# Editing a nanobody against ribonuclease P protein component 4

The target is ribonuclease P protein component 4 from Metallosphaera: MKRGAVLERAMKLIDMAVSEAFEGNLDLSREYVKLAVQYTSKARVKLPLKFKRKYCRKCLTPLIPGVTERRRVRSKILIRTCLVCGWIRRYDTRNKEKLEGRNRRRGRNKDRKKGTHGGSQGGNKETP

The starting binder is a nanobody, numbered sequentially rather than by an antibody scheme: DVQLVESGGGSVQAGGSLRLSCAASGRIESFYTGAWFRQAPGKEREFVVAIYLKDGDTSYADSVKGRFTISVDNAKDTVYLQMNSLKPEDTAVYYCAAVIRSSGSPRYYAYWGLGTQVTVSS

A model of the two together, with the target as the first chain:
């Protein structure tokens, strides 16, 4: 499979994963993300940042605010927390071109007050 | 075992207000979050607001800050969205989402409503 076709399939898998997460099917959604990551890794291609930002890089759960992730702003820093595994990403809101791209800095992890709720990796993986 | 039903949608003139309700029914033990999403024709479903019930914290999309307010009435198992200063750009189907533990279940699950139409005329 050519690298361009692999990339297109991986992006489609991420969109399918997000759709399944909106339907509450988190186990299937994580499988789609896992496949997308495996395909791009084997073909040595990279997903665009827009797609990489759609899921938790630690547990592969699609990130949906108020459902699988918590968003809050403290001191002009956007803090995104995966509610399934507790992984935290921080973005400086004063640089809007980079808000959805990546963490340029990790501030203190003060929001680890409860961490992960001990979410199960078997079966249904929705854990607050 | 749990169902979410939205109500309160309708048509309103720009500058007006609407209050959406999202009633949860079934075997409900506790809420973890309440949230609202919206989808305009030809667009992806987008986040509007969430409330996190452990500490009462809220998160709003930039486009609705200062105009929209989320709240929860735990006695009625209902999530509300108060929408003020409505604009034509707010026209969409609004979906309720909540993360809920049902009675007898050890886990929280996400539930979604079927949506309610909001139309804002100039």
């Amino acid at each position: 499979m050519k690298r361009g076709a692999v990339l297109e399939r991986a992006m489609k898998l991420i969109d399918m994963a997000v759709s399944e997460a909106f339907e509450g099917n988190l186990d299937l959604s994580r499988e789609y993300v896992k496949l997308a990551v495996q395909y791009t890794s084997k073909a040595r291609v990279k997903l665009p940042l827009k797609f990489k930002r759609k899921y938790c890089r630690k547990c592969l759960t699609p990130l949906i605010p108020g459902v699988t992730e918590r968003r809050r702003v403290r001191s002009k820093i956007l803090i995104r927390t995966c509610l399934v595994c507790g992984w935290i990403r921080r973005y400086d809101t004063r640089n809007k071109e980079k808000l959805e791209g990546r963490n340029r800095r990790r501030g203190r992890n003060k929001d680890r007050k409860k961490g992960t709720h001990g979410g199960s990796q078997g079966g249904n993986k929705e854990t607050p | 075992d749990v169902q979410l039903v939205e109500s309160g949608g309708g048509s309103v003139q720009a500058g007006g207000s609407l209050r959406l309700s999202c009633a949860a029914s079934g075997r409900i033990e506790s809420f973890y979050t309440g949230a609202w999403f919206r989808q305009a024709p030809g667009k992806e479903r987008e986040f509007v607001v969430a409330i996190y019930l452990k500490d009462g914290d809220t998160s709003y999309a930039d486009s609705v800050k200062g105009r929209f307010t989320i709240s929860v009435d735990n006695a009625k198992d209902t999530v509300y969205l108060q929408m003020n200063s409505l604009k034509p750009e707010d026209t969409a189907v609004y979906y309720c989402a909540a993360v809920i533990r049902s009675s007898g279940s050890p886990r929280y699950y996400a539930y979604w409503g079927l949506g309610t139409q909001v139309t804002v005329s100039s």

The site spans the target's helical Phe22, a loop from Ile64 to Val67, a strand bearing Arg70 and Arg71, and Leu83 in another loop. The nanobody's framework covers Phe22 and part of the first loop, while its binding loops, the CDRs, reach the rest.

All structures and binding effects here are a model's predictions, plausible but unmeasured. Each round edits the current lead, initially the starting nanobody.

## Round 1: Thr33 to Asn, Tyr52 to Asp

What do these polar replacements in CDR1 and CDR2 do?

Result: They are predicted to impair binding severely, leaving no reliable pose. In the lead, both residues rest against the target's Gly66, and Tyr52 also meets its Arg70. Asp could pair with arginine, but may not replace a ring's broad surface. Either edit could be responsible.

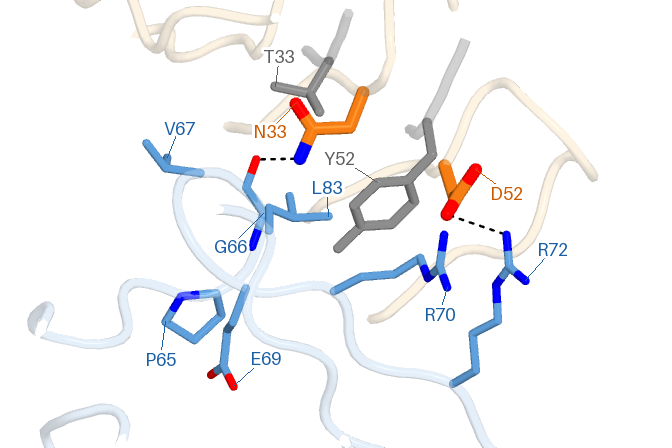
Tyr52 to Asp and Thr33 to Asn near target Gly66 and Arg70, with old side chains gray, new ones orange and target residues blue. Only one of the repeated predictions is pictured each time, with dashes for its possible hydrogen bonds; the text goes by what most predictions agree on, which may be fewer bonds.

## Round 2: Tyr32 to Ala, Tyr109 to Asn

Can two tyrosines give way to smaller residues?

Result: The calculation strongly disfavors the pair and finds no dependable pose. Tyr32 in CDR1 lies against the target's Leu83, which alanine would struggle to reach. Tyr109 has no steady target contact, though it might support CDR3.

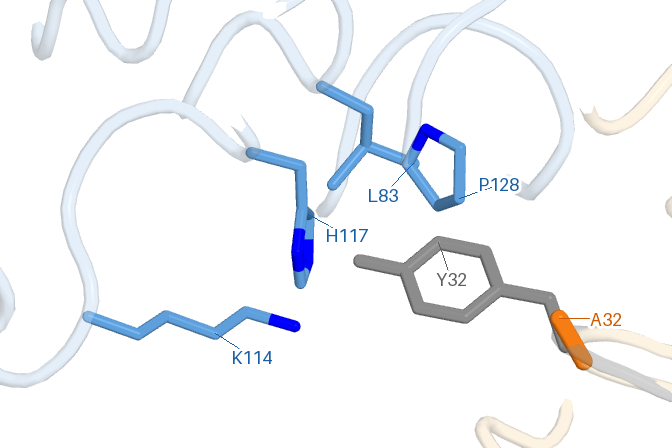
Tyr32 to Ala, with target Leu83.

## Round 3: Asp57 to Phe, Tyr108 to Ile

How do these hydrophobic replacements in CDR2 and CDR3 fare?

Result: They are predicted to improve binding, and the variant becomes the current lead. Position 57 trades a salt bridge with the target's Arg70 for packing against Arg70 and Arg72. Tyr108 had no consistent contact, whereas Ile108 nestles against the target's Leu26, Thr68 and Val84, a largely nonpolar patch suited to isoleucine.

The pose shifts, adding hydrogen bonds from Tyr52 and Arg101 to the target backbone at Glu69 and Leu83, respectively. The edits' contributions cannot be separated.

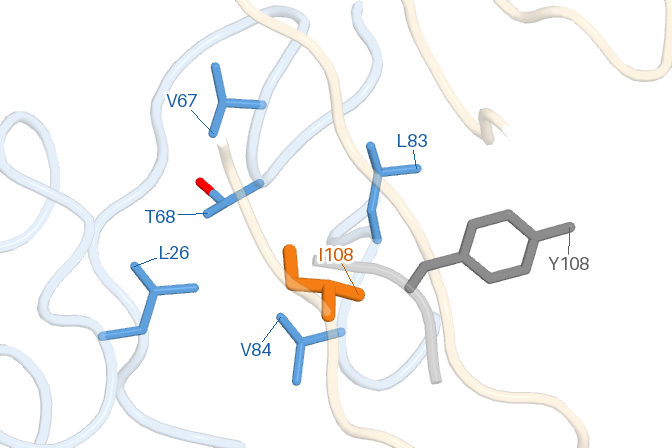
Tyr108 to Ile, with target Leu26, Thr68 and Val84.

## Round 4: Tyr32 to Trp, Ser59 to Tyr

What happens with larger aromatic side chains?

Result: The pair is predicted to be deleterious. Trp32 still meets the target's Leu83. In CDR2, Tyr59 exchanges serine's hydrogen bond to the target's Arg71 backbone for packing against Arg71 and Leu78. The binder shifts, separating Phe57 from target Arg70 and Ile108 from target Thr68, which may outweigh the new packing.

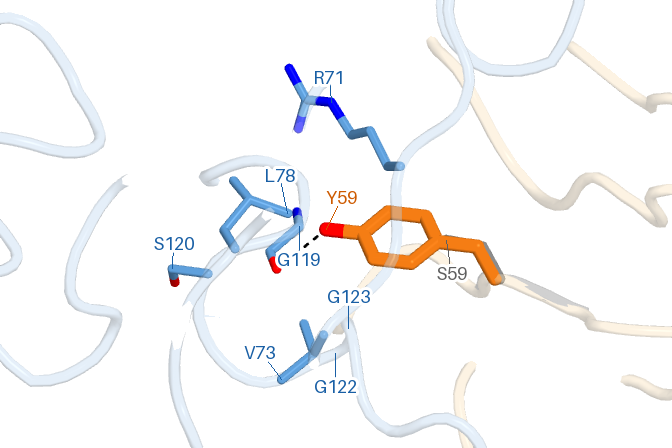
Ser59 to Tyr, with target Arg71 and Leu78.

## Round 5: Thr33 to Leu, Ala97 to Phe

How does the design respond to added nonpolar bulk?

Result: Predicted binding suffers badly, and no convincing pose emerges. Thr33 sits against the target's Gly66, where leucine may fit poorly. Ala97, at the base of CDR3, has no steady target contact, so a ring there might instead crowd the nanobody itself.

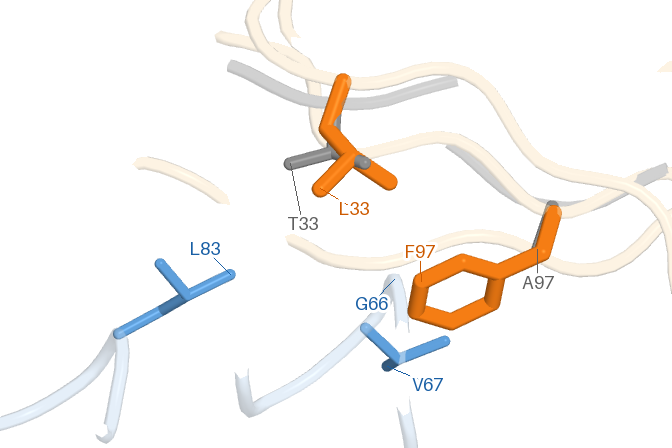
Thr33 to Leu and Ala97 to Phe, with target Gly66, Val67 and Leu83.

## Round 6: Tyr32 to Ile, Phe57 to Leu

Can branched side chains stand in for rings?

Result: This combination is strongly disfavored by the calculation, which cannot place it reliably. Tyr32 had covered the target's Leu83, and Phe57 its Arg70 and Arg72. Both replacements are hydrophobic, so shape may matter, but neither is tested alone.

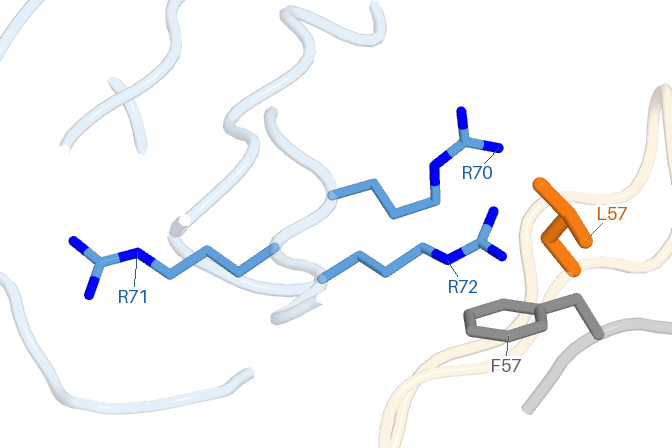
Phe57 to Leu, with target Arg70, Arg71 and Arg72.

## Round 7: Val99 to Leu

What does one extra carbon in CDR3 do?

Result: The edit is predicted to be neutral and is not kept. Leu99 retains valine's contact with the target's Val67 and also reaches its Leu83. As the pose shifts, Thr33 and Ala50 gain contacts with target Gly66, and Tyr52 with Leu83. However, Tyr32 leaves Leu83, and Ser59 and Arg101 lose their hydrogen bonds to the target backbone. Gains and losses apparently cancel.

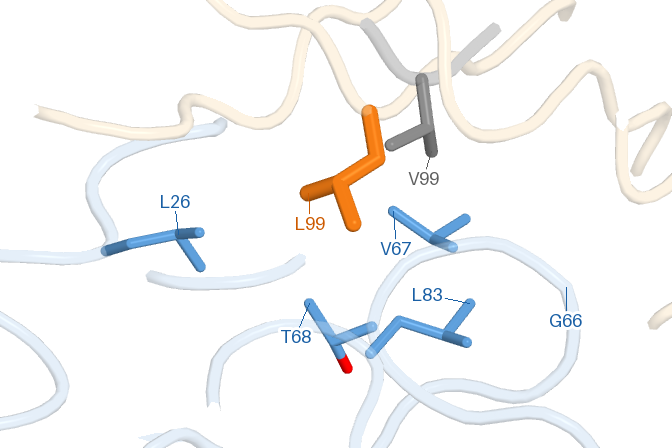
Val99 to Leu, with target Val67 and Leu83.

## Round 8: Tyr52 to Thr

Is a hydroxyl on a shorter side chain enough?

Result: Threonine is predicted to be highly deleterious, with no trustworthy pose. Tyr52 hydrogen-bonds to the target's Glu69 backbone and leans on its Arg70. Threonine probably lacks the reach to do both.

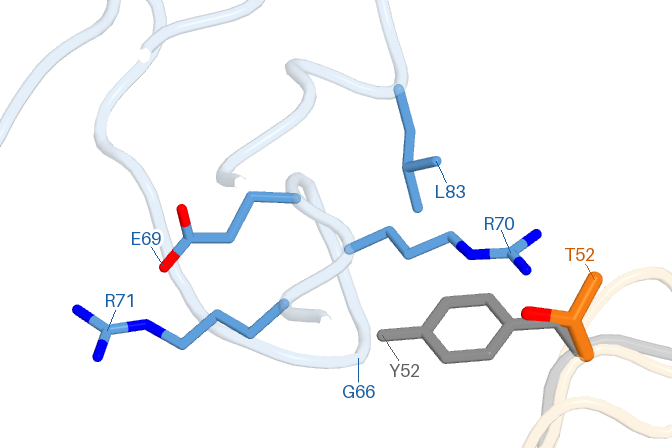
Tyr52 to Thr, with target Glu69 and Arg70.

## Round 9: Ala35 to Gln

How does a longer, polar residue suit the end of CDR1?

Result: The calculation heavily disfavors it and yields no clear pose. Ala35 has no steady target contact, so lost contacts cannot explain this. Glutamine may crowd neighboring binder residues.

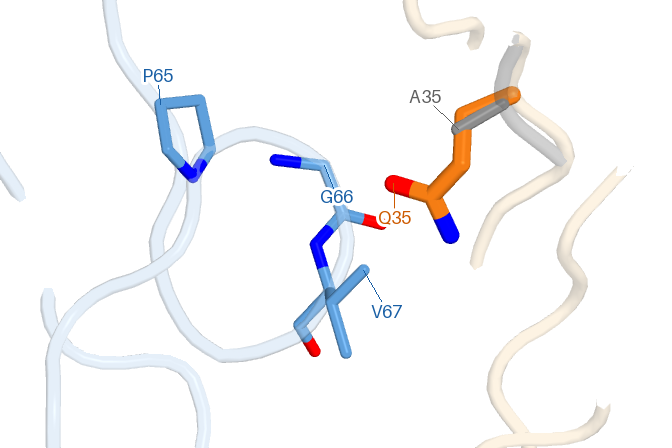
Ala35 to Gln, with target Pro65, Gly66 and Val67.

## Round 10: Tyr52 to Gly

What if this position has no side chain?

Result: Glycine is predicted to impair binding sharply, and the pose becomes uncertain. It removes the ring that meets the target's Arg70 and the hydroxyl available to its Glu69 backbone. It may also loosen CDR2.

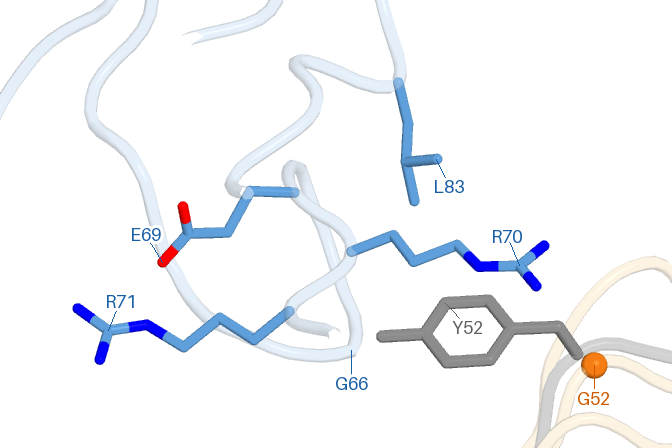
Tyr52 to Gly, with target Glu69 and Arg70.

## Round 11: Arg101 to Val, Ser105 to Thr

What do two beta-branched residues bring to CDR3?

Result: Together they are predicted to be beneficial, and both enter the current lead. Arg101 had hydrogen-bonded to the backbone of the target's Leu83; Val101 packs against that leucine instead, a natural nonpolar match. Neither residue at 105 steadily touches the target, though an indirect contribution is possible.

In the shifted pose, Tyr32 gains a hydrogen bond to target Arg70, and Thr33 one to the Gly66 backbone. Tyr52 loses its bond to target Glu69, Phe57 leaves Arg70, and Arg107 gives up a salt bridge with target Asp27.

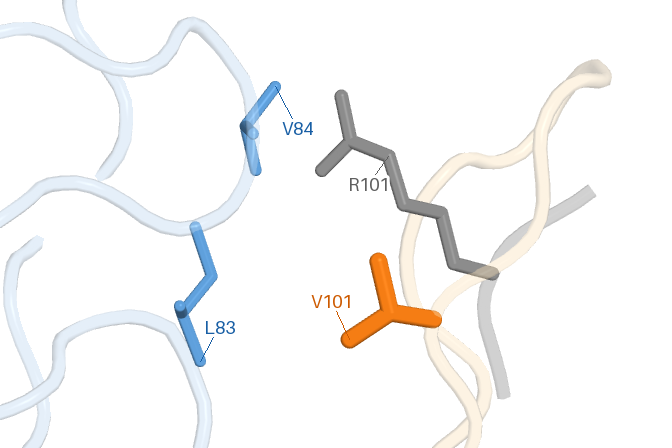
Arg101 to Val, with target Leu83 and Val84.

## Round 12: Tyr52 to Phe, Ala110 to Glu

What follows from removing a hydroxyl and adding a charge?

Result: A large loss in binding is predicted, with no settled pose. Phenylalanine could in principle preserve Tyr52's packing on the target's Gly66 and Arg70, but lacks its hydroxyl. Ala110 in CDR3 only grazes the target's Val67, a nonpolar neighbor that may suit glutamate poorly. Either could be at fault.

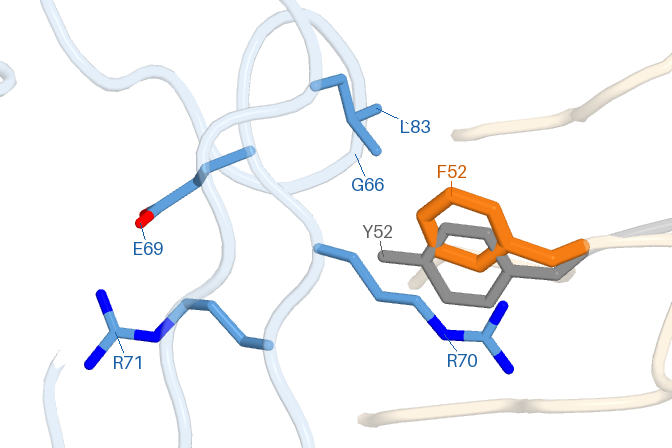
Tyr52 to Phe, with target Gly66 and Arg70.

## Round 13: Asp55 to Ile

Can a hydrophobic residue replace this CDR2 acid?

Result: The edit is predicted to be very deleterious, leaving no credible pose. In the current lead, Asp55 forms a salt bridge with the target's Arg72. Isoleucine cannot, suggesting that charge pairing matters here.

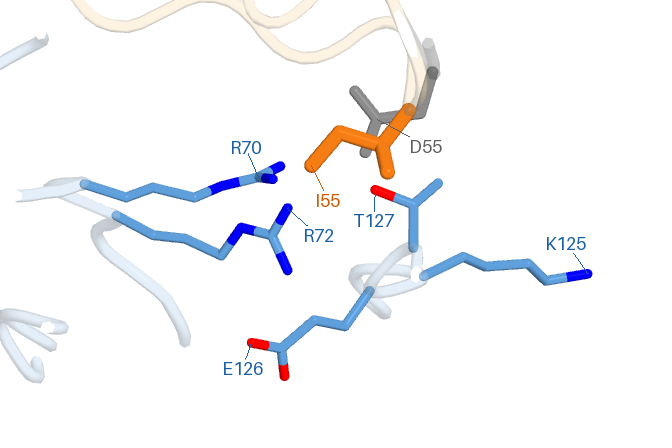
Asp55 to Ile, with target Arg70 and Arg72.

## Round 14: Phe57 to Asn

How does a small amide compare with the ring?

Result: Asparagine is favored by the calculation and joins the current lead. Phe57 lay against the target's Arg72, while Asn57 merely brushes its Arg70. The pose adjusts, and Ile108 gains contact with the target's Val67. The benefit may come from this reseating, since position 57's own contacts do not explain it.

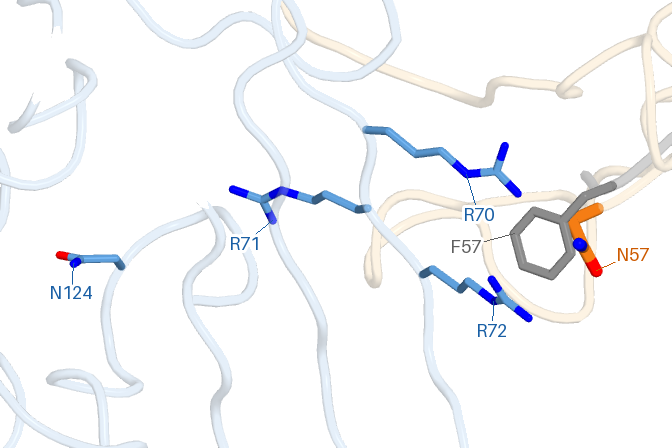
Phe57 to Asn, with target Arg70 and Arg72.

## Round 15: Thr33 to Glu, Arg107 to Ser

What if CDR1 gains an acid and CDR3 loses a base?

Result: The pair is predicted to impair binding greatly, and the nanobody docks differently. Thr33 had packed against the target's Gly66 and bonded to its backbone. Arg107 had bonded to the target backbone at Leu83 and Val84 while resting on Val84. Now Glu33 forms a salt bridge with target Arg71, and Ser107 scarcely contacts target Leu99, apparently poor compensation.

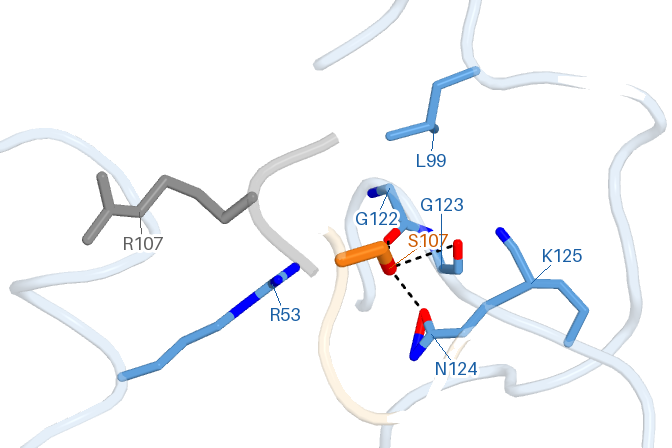
Arg107 to Ser, with target Arg53 and Leu99.

## Round 16: Tyr32 to Arg, Val99 to Ile

How does a new positive charge fare alongside a conservative swap?

Result: The calculation strongly disfavors the combination, with no reliable placement. Tyr32 hydrogen-bonds to the target's Arg70 and packs against Arg70 and Leu83, so arginine could introduce repulsion. Ile99 might also fit the target's Val67 differently from valine.

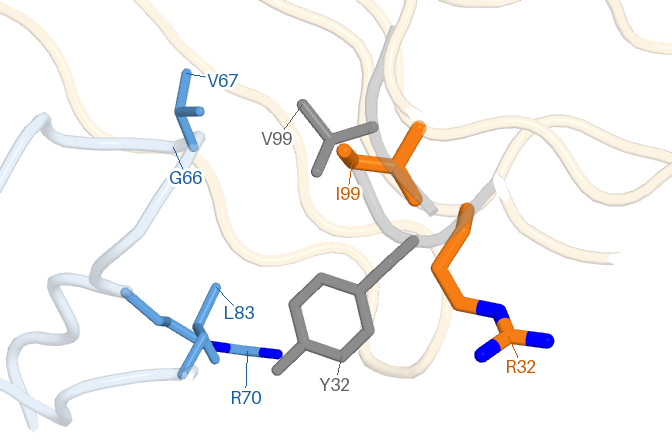
Val99 to Ile and Tyr32 to Arg, with target Val67, Arg70 and Leu83.

## What this target wants

The best design comes from round 14 and carries Asp57 to Asn, Arg101 to Val, Ser105 to Thr and Tyr108 to Ile. It is predicted to bind far better than the start, with a confidently modelled interface.

Its sequence is: DVQLVESGGGSVQAGGSLRLSCAASGRIESFYTGAWFRQAPGKEREFVVAIYLKDGNTSYADSVKGRFTISVDNAKDTVYLQMNSLKPEDTAVYYCAAVIVSSGTPRIYAYWGLGTQVTVSS

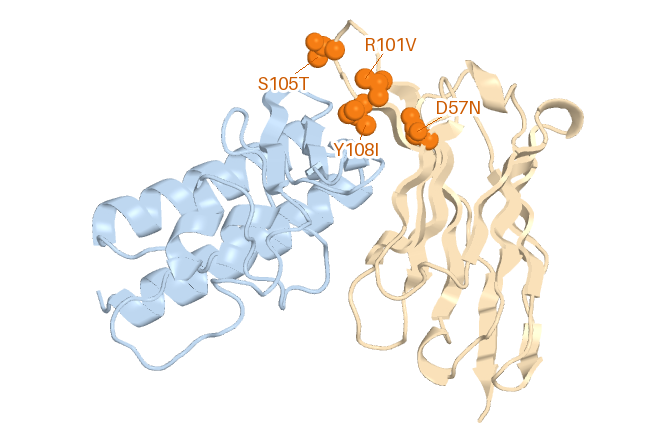
The final complex, with the target pale blue, the binder pale orange and side chains that differ from the start as orange spheres.

The predictions favor hydrophobic coverage of the target's Phe22, Leu26, Ile64, Pro65, Val67, Leu83 and Val84. The framework's Phe37, Arg45, Phe47 and Trp112, never edited here, provide part of it. CDR3 supplies the rest through aliphatic Val99, Val101 and Ile108, while its long Arg107 reaches the target backbone at Leu83 and Val84.

Around the target's Arg70, they favor aromatic and polar partners. Tyr52 packs there and now hydrogen-bonds to the target's Arg71 backbone, Asp55 ends up paired with Arg70, and Asn outperforms Phe at binder position 57. Tyr32 spans target Arg70 and Leu83, and small, polar Thr33 bonds to the Gly66 backbone, although both were only edited alongside other residues.

The clearest things to avoid, on these predictions, are shrinking Tyr52, making Asp55 hydrophobic and putting a long polar side chain in place of Ala35.